# Fitting a minibinder to a DUF2017 protein

The binder covers a mostly helical face of its target, a DUF2017 domain-containing protein from Opitutae. Hydrophobic side chains occupy the middle of this surface, with polar residues and loops around the rim.

Target sequence: MIEFQLNVDARLLQSLLPEIEKTFAQSYKNKRHLFKCPITDDEDLIHAWEQGLADDSLEDRLALAKIFKSPKFKYGYVELEESDAEAALRSLTELRLSLRENALSEVRDSELESGNLSLSRRQSSVKVAYFTYLILAEIQESLLASE

Starting binder, 68 residues: MSEEFRRFLSIAAAFFANLEKHGASSLLDPEEAKNLKEEFEEMAEEWAEEYGEEFGEEIKEVLKFLKK

Co-folded model of the target and the binder:
Amino acid sequence: MIEFQLNVDARLLQSLLPEIEKTFAQSYKNKRHLFKCPITDDEDLIHAWEQGLADDSLEDRLALAKIFKSPKFKYGYVELEESDAEAALRSLTELRLSLRENALSEVRDSELESGNLSLSRRQSSVKVAYFTYLILAEIQESLLASE
Amino acid sequence: MSEEFRRFLSIAAAFFANLEKHGASSLLDPEEAKNLKEEFEEMAEEWAEEYGEEFGEEIKEVLKFLKK
């Protein structure tokens, strides 16, 4: 059992859930392109391969959801099993990479790291993605610090 | 005008309320947070001029957390 404090209000997280769900959908689509089935002429094996990818993504998503559903989350306190921590960390990394590759693709890595990305000149969708990226990073850092 | 812009304004208000409550995040040092707040304050003033009739209350909510 891992316990950690999280400096993210439930109100903010709930407001970003639609963006997080959209980012999961994008990440799954990217996984299908990146991890194509090595077999091309057997539809049953291709289906089994793709089902395996879907099942793995669901496991990681469910682990992250346990953080959001922690009984004391509204007080900034999270309890999580160690096995769920690993899956949650994979989810957080996956989501941040997907955000960088999709909604934040126009933003350079150096701009993301420095926070100097001229956010005022960017579309609202980019602004929301940036807020989501920061919050996911905060969750990830808090979880890593608890080890 | 749209539900999308209204939702964005709500997210922005929640984000800056979160920063005020907890201070700078691990990804934003205090100077970066200050610069971001100043940037959004300027945008919100422009929004109030352009969209104030329809979104005035939502824009005021964002500004509430930026002018501290």

All structures and binding changes here are computed predictions, unconfirmed by measurement. Each variant is made from the best design so far, called the parent, and compared with it. Edits always refer to the binder.

## 1. I11L and F15K

In the binder's first helix, I11 rests against target S15, L16, V128 and F131, and F15 against target L12, F131 and L134. What happens when they become leucine and lysine?

Computed binding drops sharply, and the variant cannot be placed reliably on the target. Burying a charge among hydrophobic residues is the likeliest cost, though I11L may contribute.

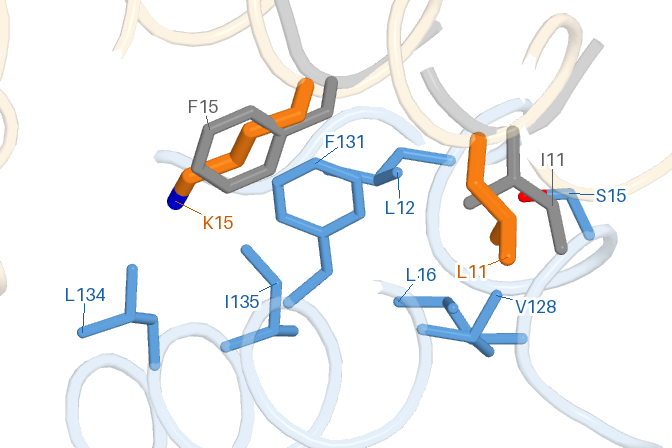
I11L and F15K, laid onto the parent's pose near target L12, V128 and F131, with old side chains gray, new ones orange and target residues blue. In every panel, a dashed line is a polar contact in that particular model; the text follows the consensus of the predictions, so the two can differ.

## 2. A14L and E32Q

A14 in the first helix touches target R11 and L12, while E32 in the second only grazes target E113, S114 and G115. How does a larger side chain at 14 combine with a neutral one at 32?

Predicted binding improves, and this variant becomes the parent. L14 keeps the same partners, Q32 hydrogen-bonds to the target S114 backbone, and binder F15 reaches target I135. Fuller packing or less repulsion from target E113 could explain the gain.

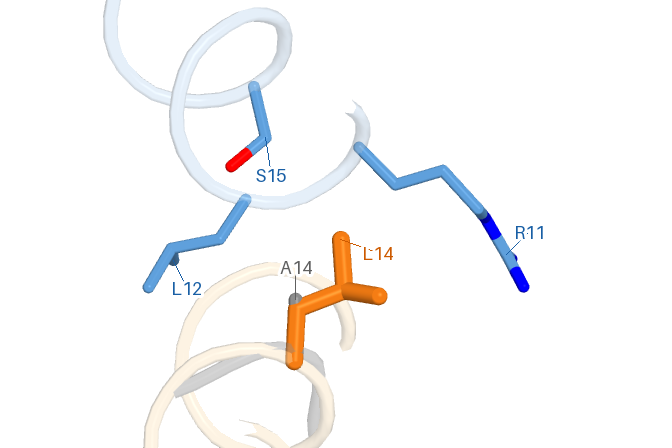
A14L beside target R11, L12 and S15.

## 3. F16I and L27Y

F16 in the first helix brushes target F131, and L27 in the binder's loop lies against target Y133, L134 and A137. What follows from shrinking one and enlarging the other?

The result is a large predicted loss. I16 has no lasting contact, while Y27 hydrogen-bonds to target R96 but leaves Y133. Lost packing may outweigh the new bond, and either edit could be responsible.

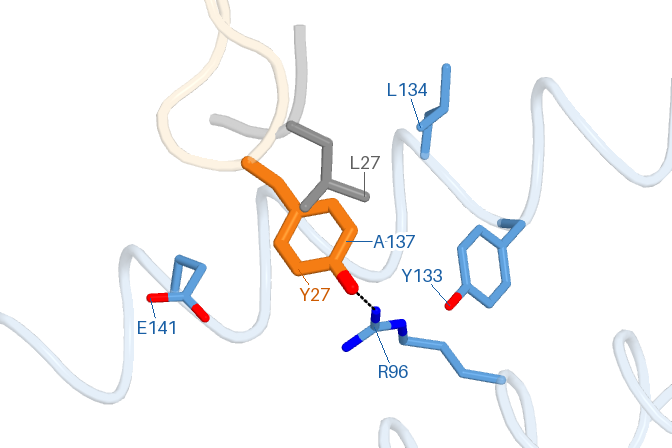
L27Y among target R96, Y133, L134 and A137.

## 4. N18S

N18, in the first helix, hydrogen-bonds to the backbone of target N7 and D9 and leans on L12. How does serine compare?

It is strongly disfavored by the calculation. S18 holds onto target D9 but loses N7 and L12, and added contacts from binder R7 and F8 do not compensate. Asparagine's amide can both donate and accept hydrogen bonds, probably spanning backbone groups that a short hydroxyl cannot.

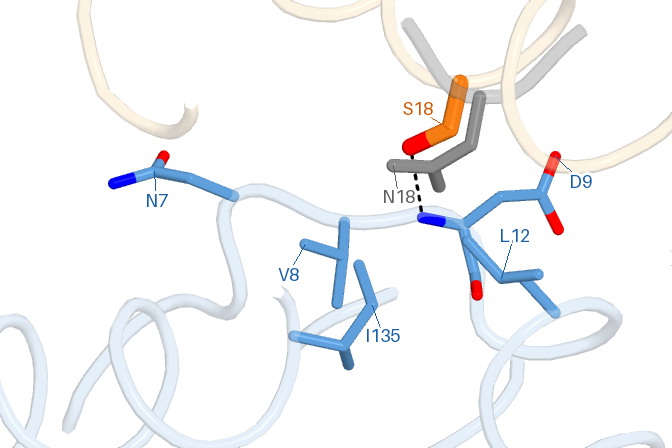
N18S near target N7, V8, D9 and L12.

## 5. F8Q, L14W and N18I

Along the first helix, F8 meets target S124, K127 and V128, L14 meets target R11 and L12, and N18 bonds to the target backbone. What if all three change together?

Computed binding goes far down, with no dependable bound arrangement. Glutamine gives up an aromatic surface, tryptophan adds bulk, and isoleucine's side chain cannot hydrogen-bond. Their separate costs are unknown.

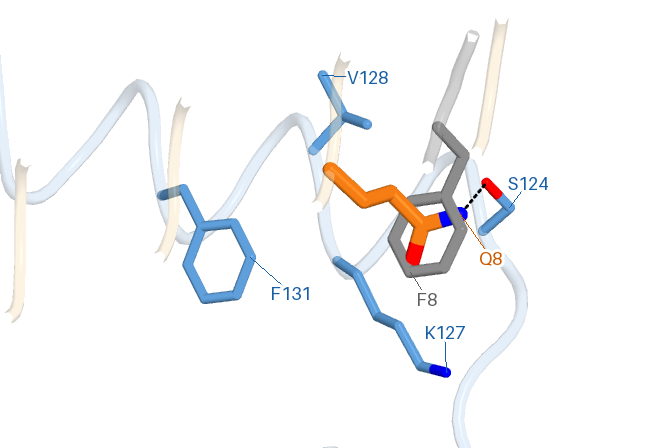
F8Q beside target S124, K127, V128 and F131.

## 6. E39D

From the second helix, E39 touches target S118 and L119 and hydrogen-bonds to the backbone of L119 and S120. What does a shorter acid do?

Predicted binding is reduced. D39 retains the bond to target L119 but loses the one to S120, although binder I11 picks up target F131. With one carbon fewer, aspartate may reach this loop less comfortably.

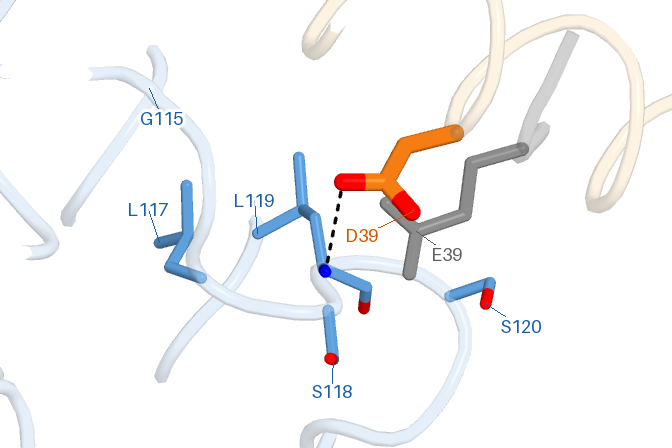
E39D against the target loop at S118, L119 and S120.

## 7. F8L and E39D

Here the same shortening of E39, at the target's L119 and S120, accompanies leucine in place of F8, which touches target S124, K127 and V128. How does the pair fare?

Computed binding goes down. L8 loses target V128, and binder Q32 loses its bond to target S114. D39 now makes both backbone bonds but no longer packs against L119, suggesting an imperfect fit rather than one particular missing bond. Since E39D alone is disfavored, the effect of F8L is unclear.

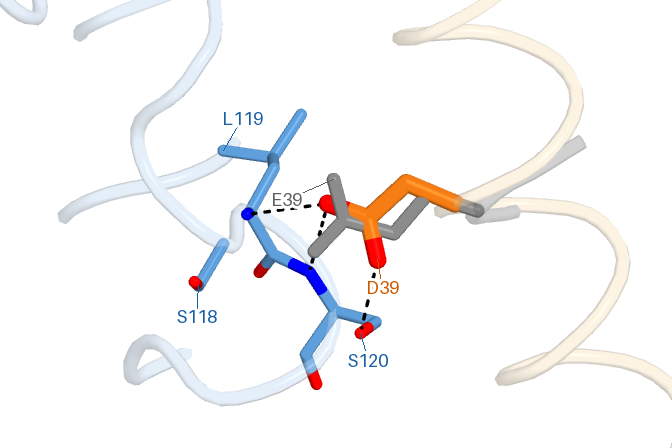
E39D with target S118, L119 and S120.

## 8. M1S, S26A and E61K

In the binder's loop, S26 hydrogen-bonds through its backbone to target E138 and touches E141. M1 at the chain's start and E61 in the second helix have no lasting target contact. What comes of replacing all three?

The calculation favors this variant, making it the parent. A26 keeps the backbone bond, which needs no hydroxyl, and also packs against target E138. S1 and K61 remain off the interface. Snugger loop packing may help, but effects on the binder's fold or charge are also possible.

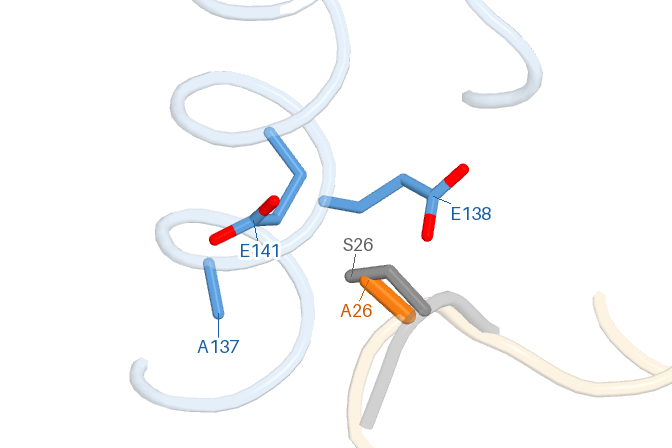
S26A near target A137, E138 and E141.

## 9. E39K and F40L

E39 bonds to the target loop at L119 and S120, and its neighbor F40 lies against target L119, K127 and F131. What do a reversed charge and a smaller hydrophobic residue bring?

Predicted binding is greatly reduced. K39 touches only target N116, L40 retains only target F131, and binder L28 leaves target L134. Lysine cannot accept hydrogen bonds as glutamate does, and leucine covers less surface, so both edits may weaken this side.

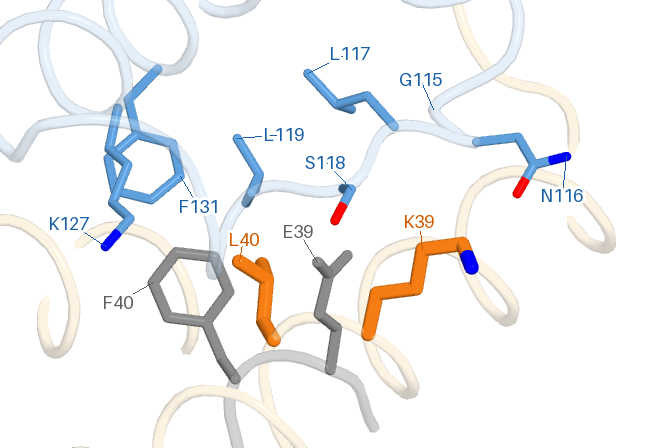
E39K and F40L near target N116, L119, K127 and F131.

## 10. I11N, F16W and K21R

In the first helix, I11 touches target L16 and V128, F16 skims target F131, and K21 forms a salt bridge with target D9. How do asparagine, tryptophan and arginine serve here?

A large predicted loss follows, and the binder's position becomes uncertain. Arginine preserves the charge, so a polar residue at 11 or crowding at 16 seems the likelier cause, though none is tested alone.

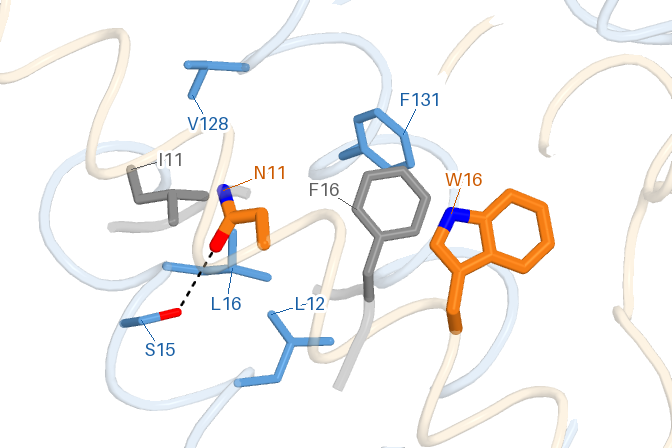
I11N and F16W near target L16, V128 and F131.

## 11. F16L

F16 makes only glancing contact with target F131. What is the effect of leucine alone?

Computed binding falls. L16 has no persistent target contact. Binder I11 gains target F131, but binder F8 loses target V128 and binder F40 loses target K127. The ring may help position its neighbors, which would also fit the loss in the variant carrying F16I.

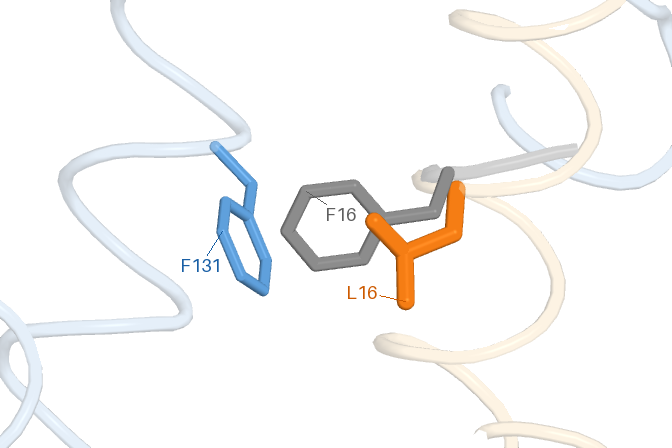
F16L beside target F131.

## 12. E39L and F40R

E39 hydrogen-bonds to target L119 and S120, while F40 covers target L119, K127 and F131. What if the charged position turns hydrophobic and the hydrophobic one charged?

The calculation strongly disfavors the exchange. L39 merely touches target L119, and R40 makes no stable contact. New bonds from binder N35 and E42 to target S114 and S120 apparently cannot replace glutamate's bonds and the ring's packing.

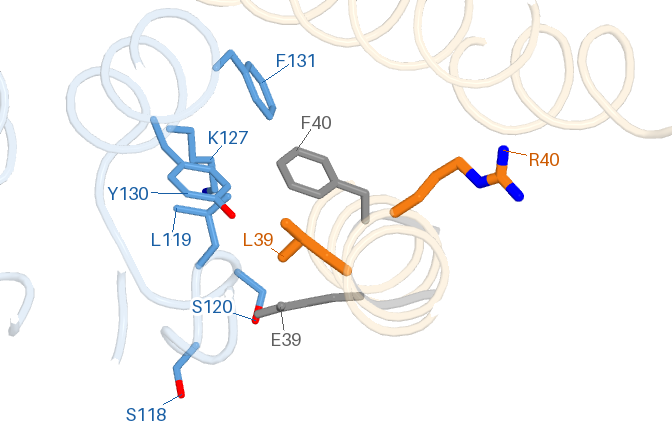
E39L and F40R near target L119, S120, K127 and F131.

## 13. A12E

A12, in the first helix, sits against target F131, with target K127 nearby. How does glutamate fare here?

Computed binding goes down steeply. E12 forms a salt bridge with target K127 and still touches F131. However, binder F8 loses target K127, binder F40 loses target L119, and binder E39 loses its bond to the target S120 backbone. Crowding and partial burial of a charge probably cost more than the bridge returns.

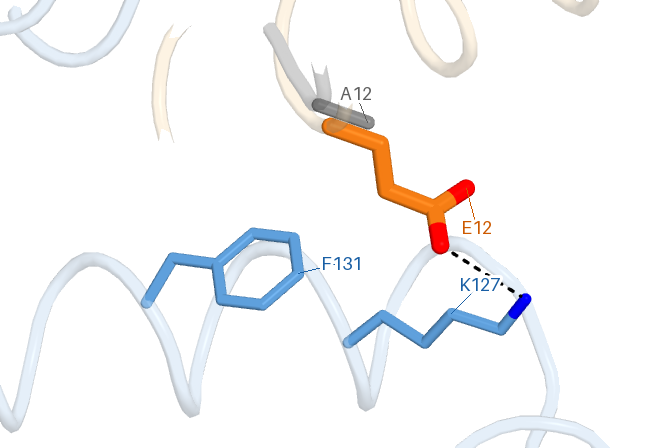
A12E with target K127 and F131.

## 14. S25P

S25, in the loop between the binder's helices, only just reaches target E138. What does proline change?

It brings a large predicted gain, and the variant becomes the parent. P25 only grazes target L134 and E138, so contacts do not explain the result. Proline restricts the backbone and may hold the loop in a shape suited to the target.

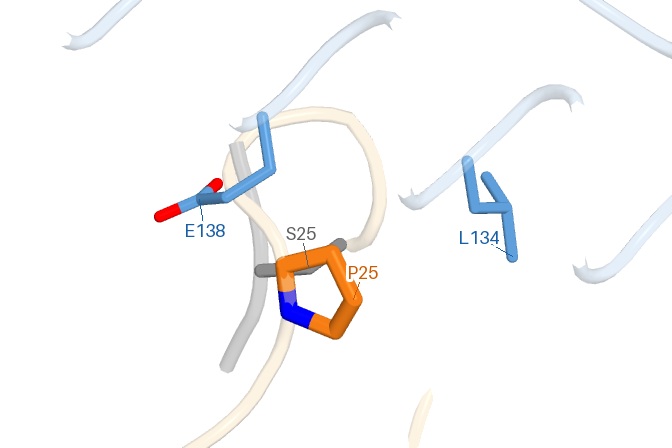
S25P near target L134 and E138.

## 15. L28F

L28, in the same loop, rests on target L134. How does an aromatic ring compare?

Predicted binding is much reduced. F28 touches the same target residue, so the contacts give no explanation. The broader, stiffer side chain may fit poorly.

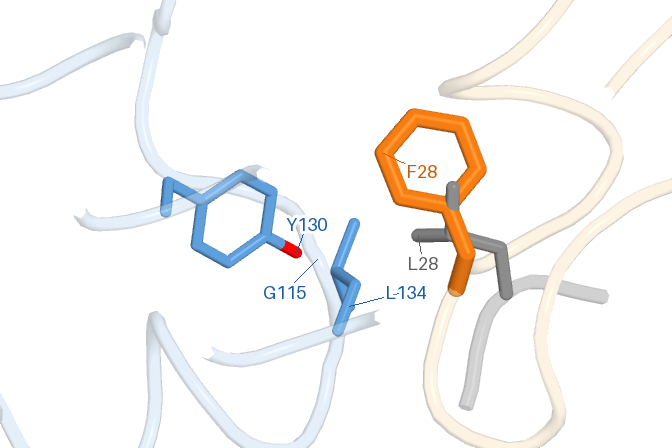
L28F among target G115, Y130 and L134.

## 16. H22N and P30K

H22 in the first helix touches target N7, while P30 in the second has no lasting target contact. What do asparagine and lysine do?

Predicted binding is essentially unchanged, and the parent is kept. N22 gains a hydrogen bond to the target N7 backbone as binder N18 loses its own, so the two may cancel. K30 stays off the interface.

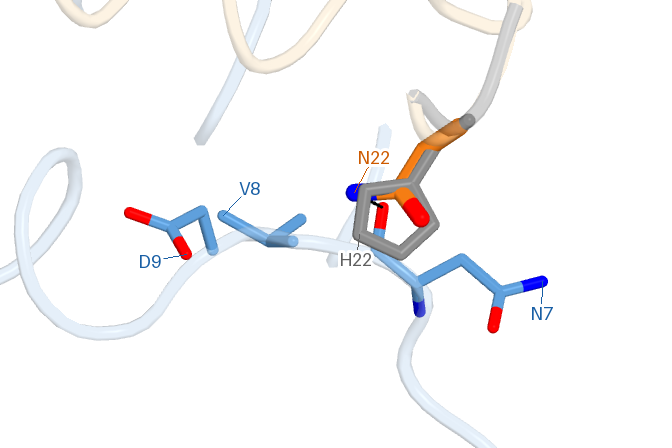
H22N beside target N7, V8 and D9.

## The resulting design

The best design is variant 14, carrying M1S, A14L, S25P, S26A, E32Q and E61K. Its predicted binding is far better than the starting binder's, and its interface is modelled with confidence.

Final binder: SSEEFRRFLSIAALFFANLEKHGAPALLDPEQAKNLKEEFEEMAEEWAEEYGEEFGEEIKKVLKFLKK

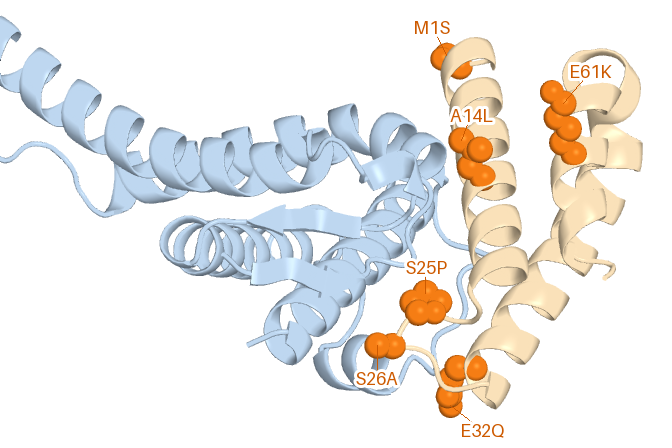
The final complex, with the target pale blue, the binder pale orange and side chains that differ from the start as orange spheres.

## What this target wants

The predictions favor a hydrophobic center, with binder F8, I11, F15 and F40 covering target L12, L119, V128, F131 and the carbon chain of K127. These positions were edited only in combination, so their individual importance is inferred. Single edits support a small alanine at binder position 12 and phenylalanine at 16.

At the rim, the calculation prefers side chains that reach the target's backbone: asparagine at binder position 18 for target N7 and D9, and glutamate at 39 for target L119 and S120. In the binder's loop it favors proline at 25 and leucine at 28, with L27 packing alongside and the backbone of 26 bonded to target E138. L14 and A26 belong to favored variants, though neither is tested alone.

The predictions argue against putting charged or polar groups in the center, shortening N18 or E39, and enlarging L28. A new salt bridge or hydrogen bond brings no predicted gain in these variants when existing packing is lost with it.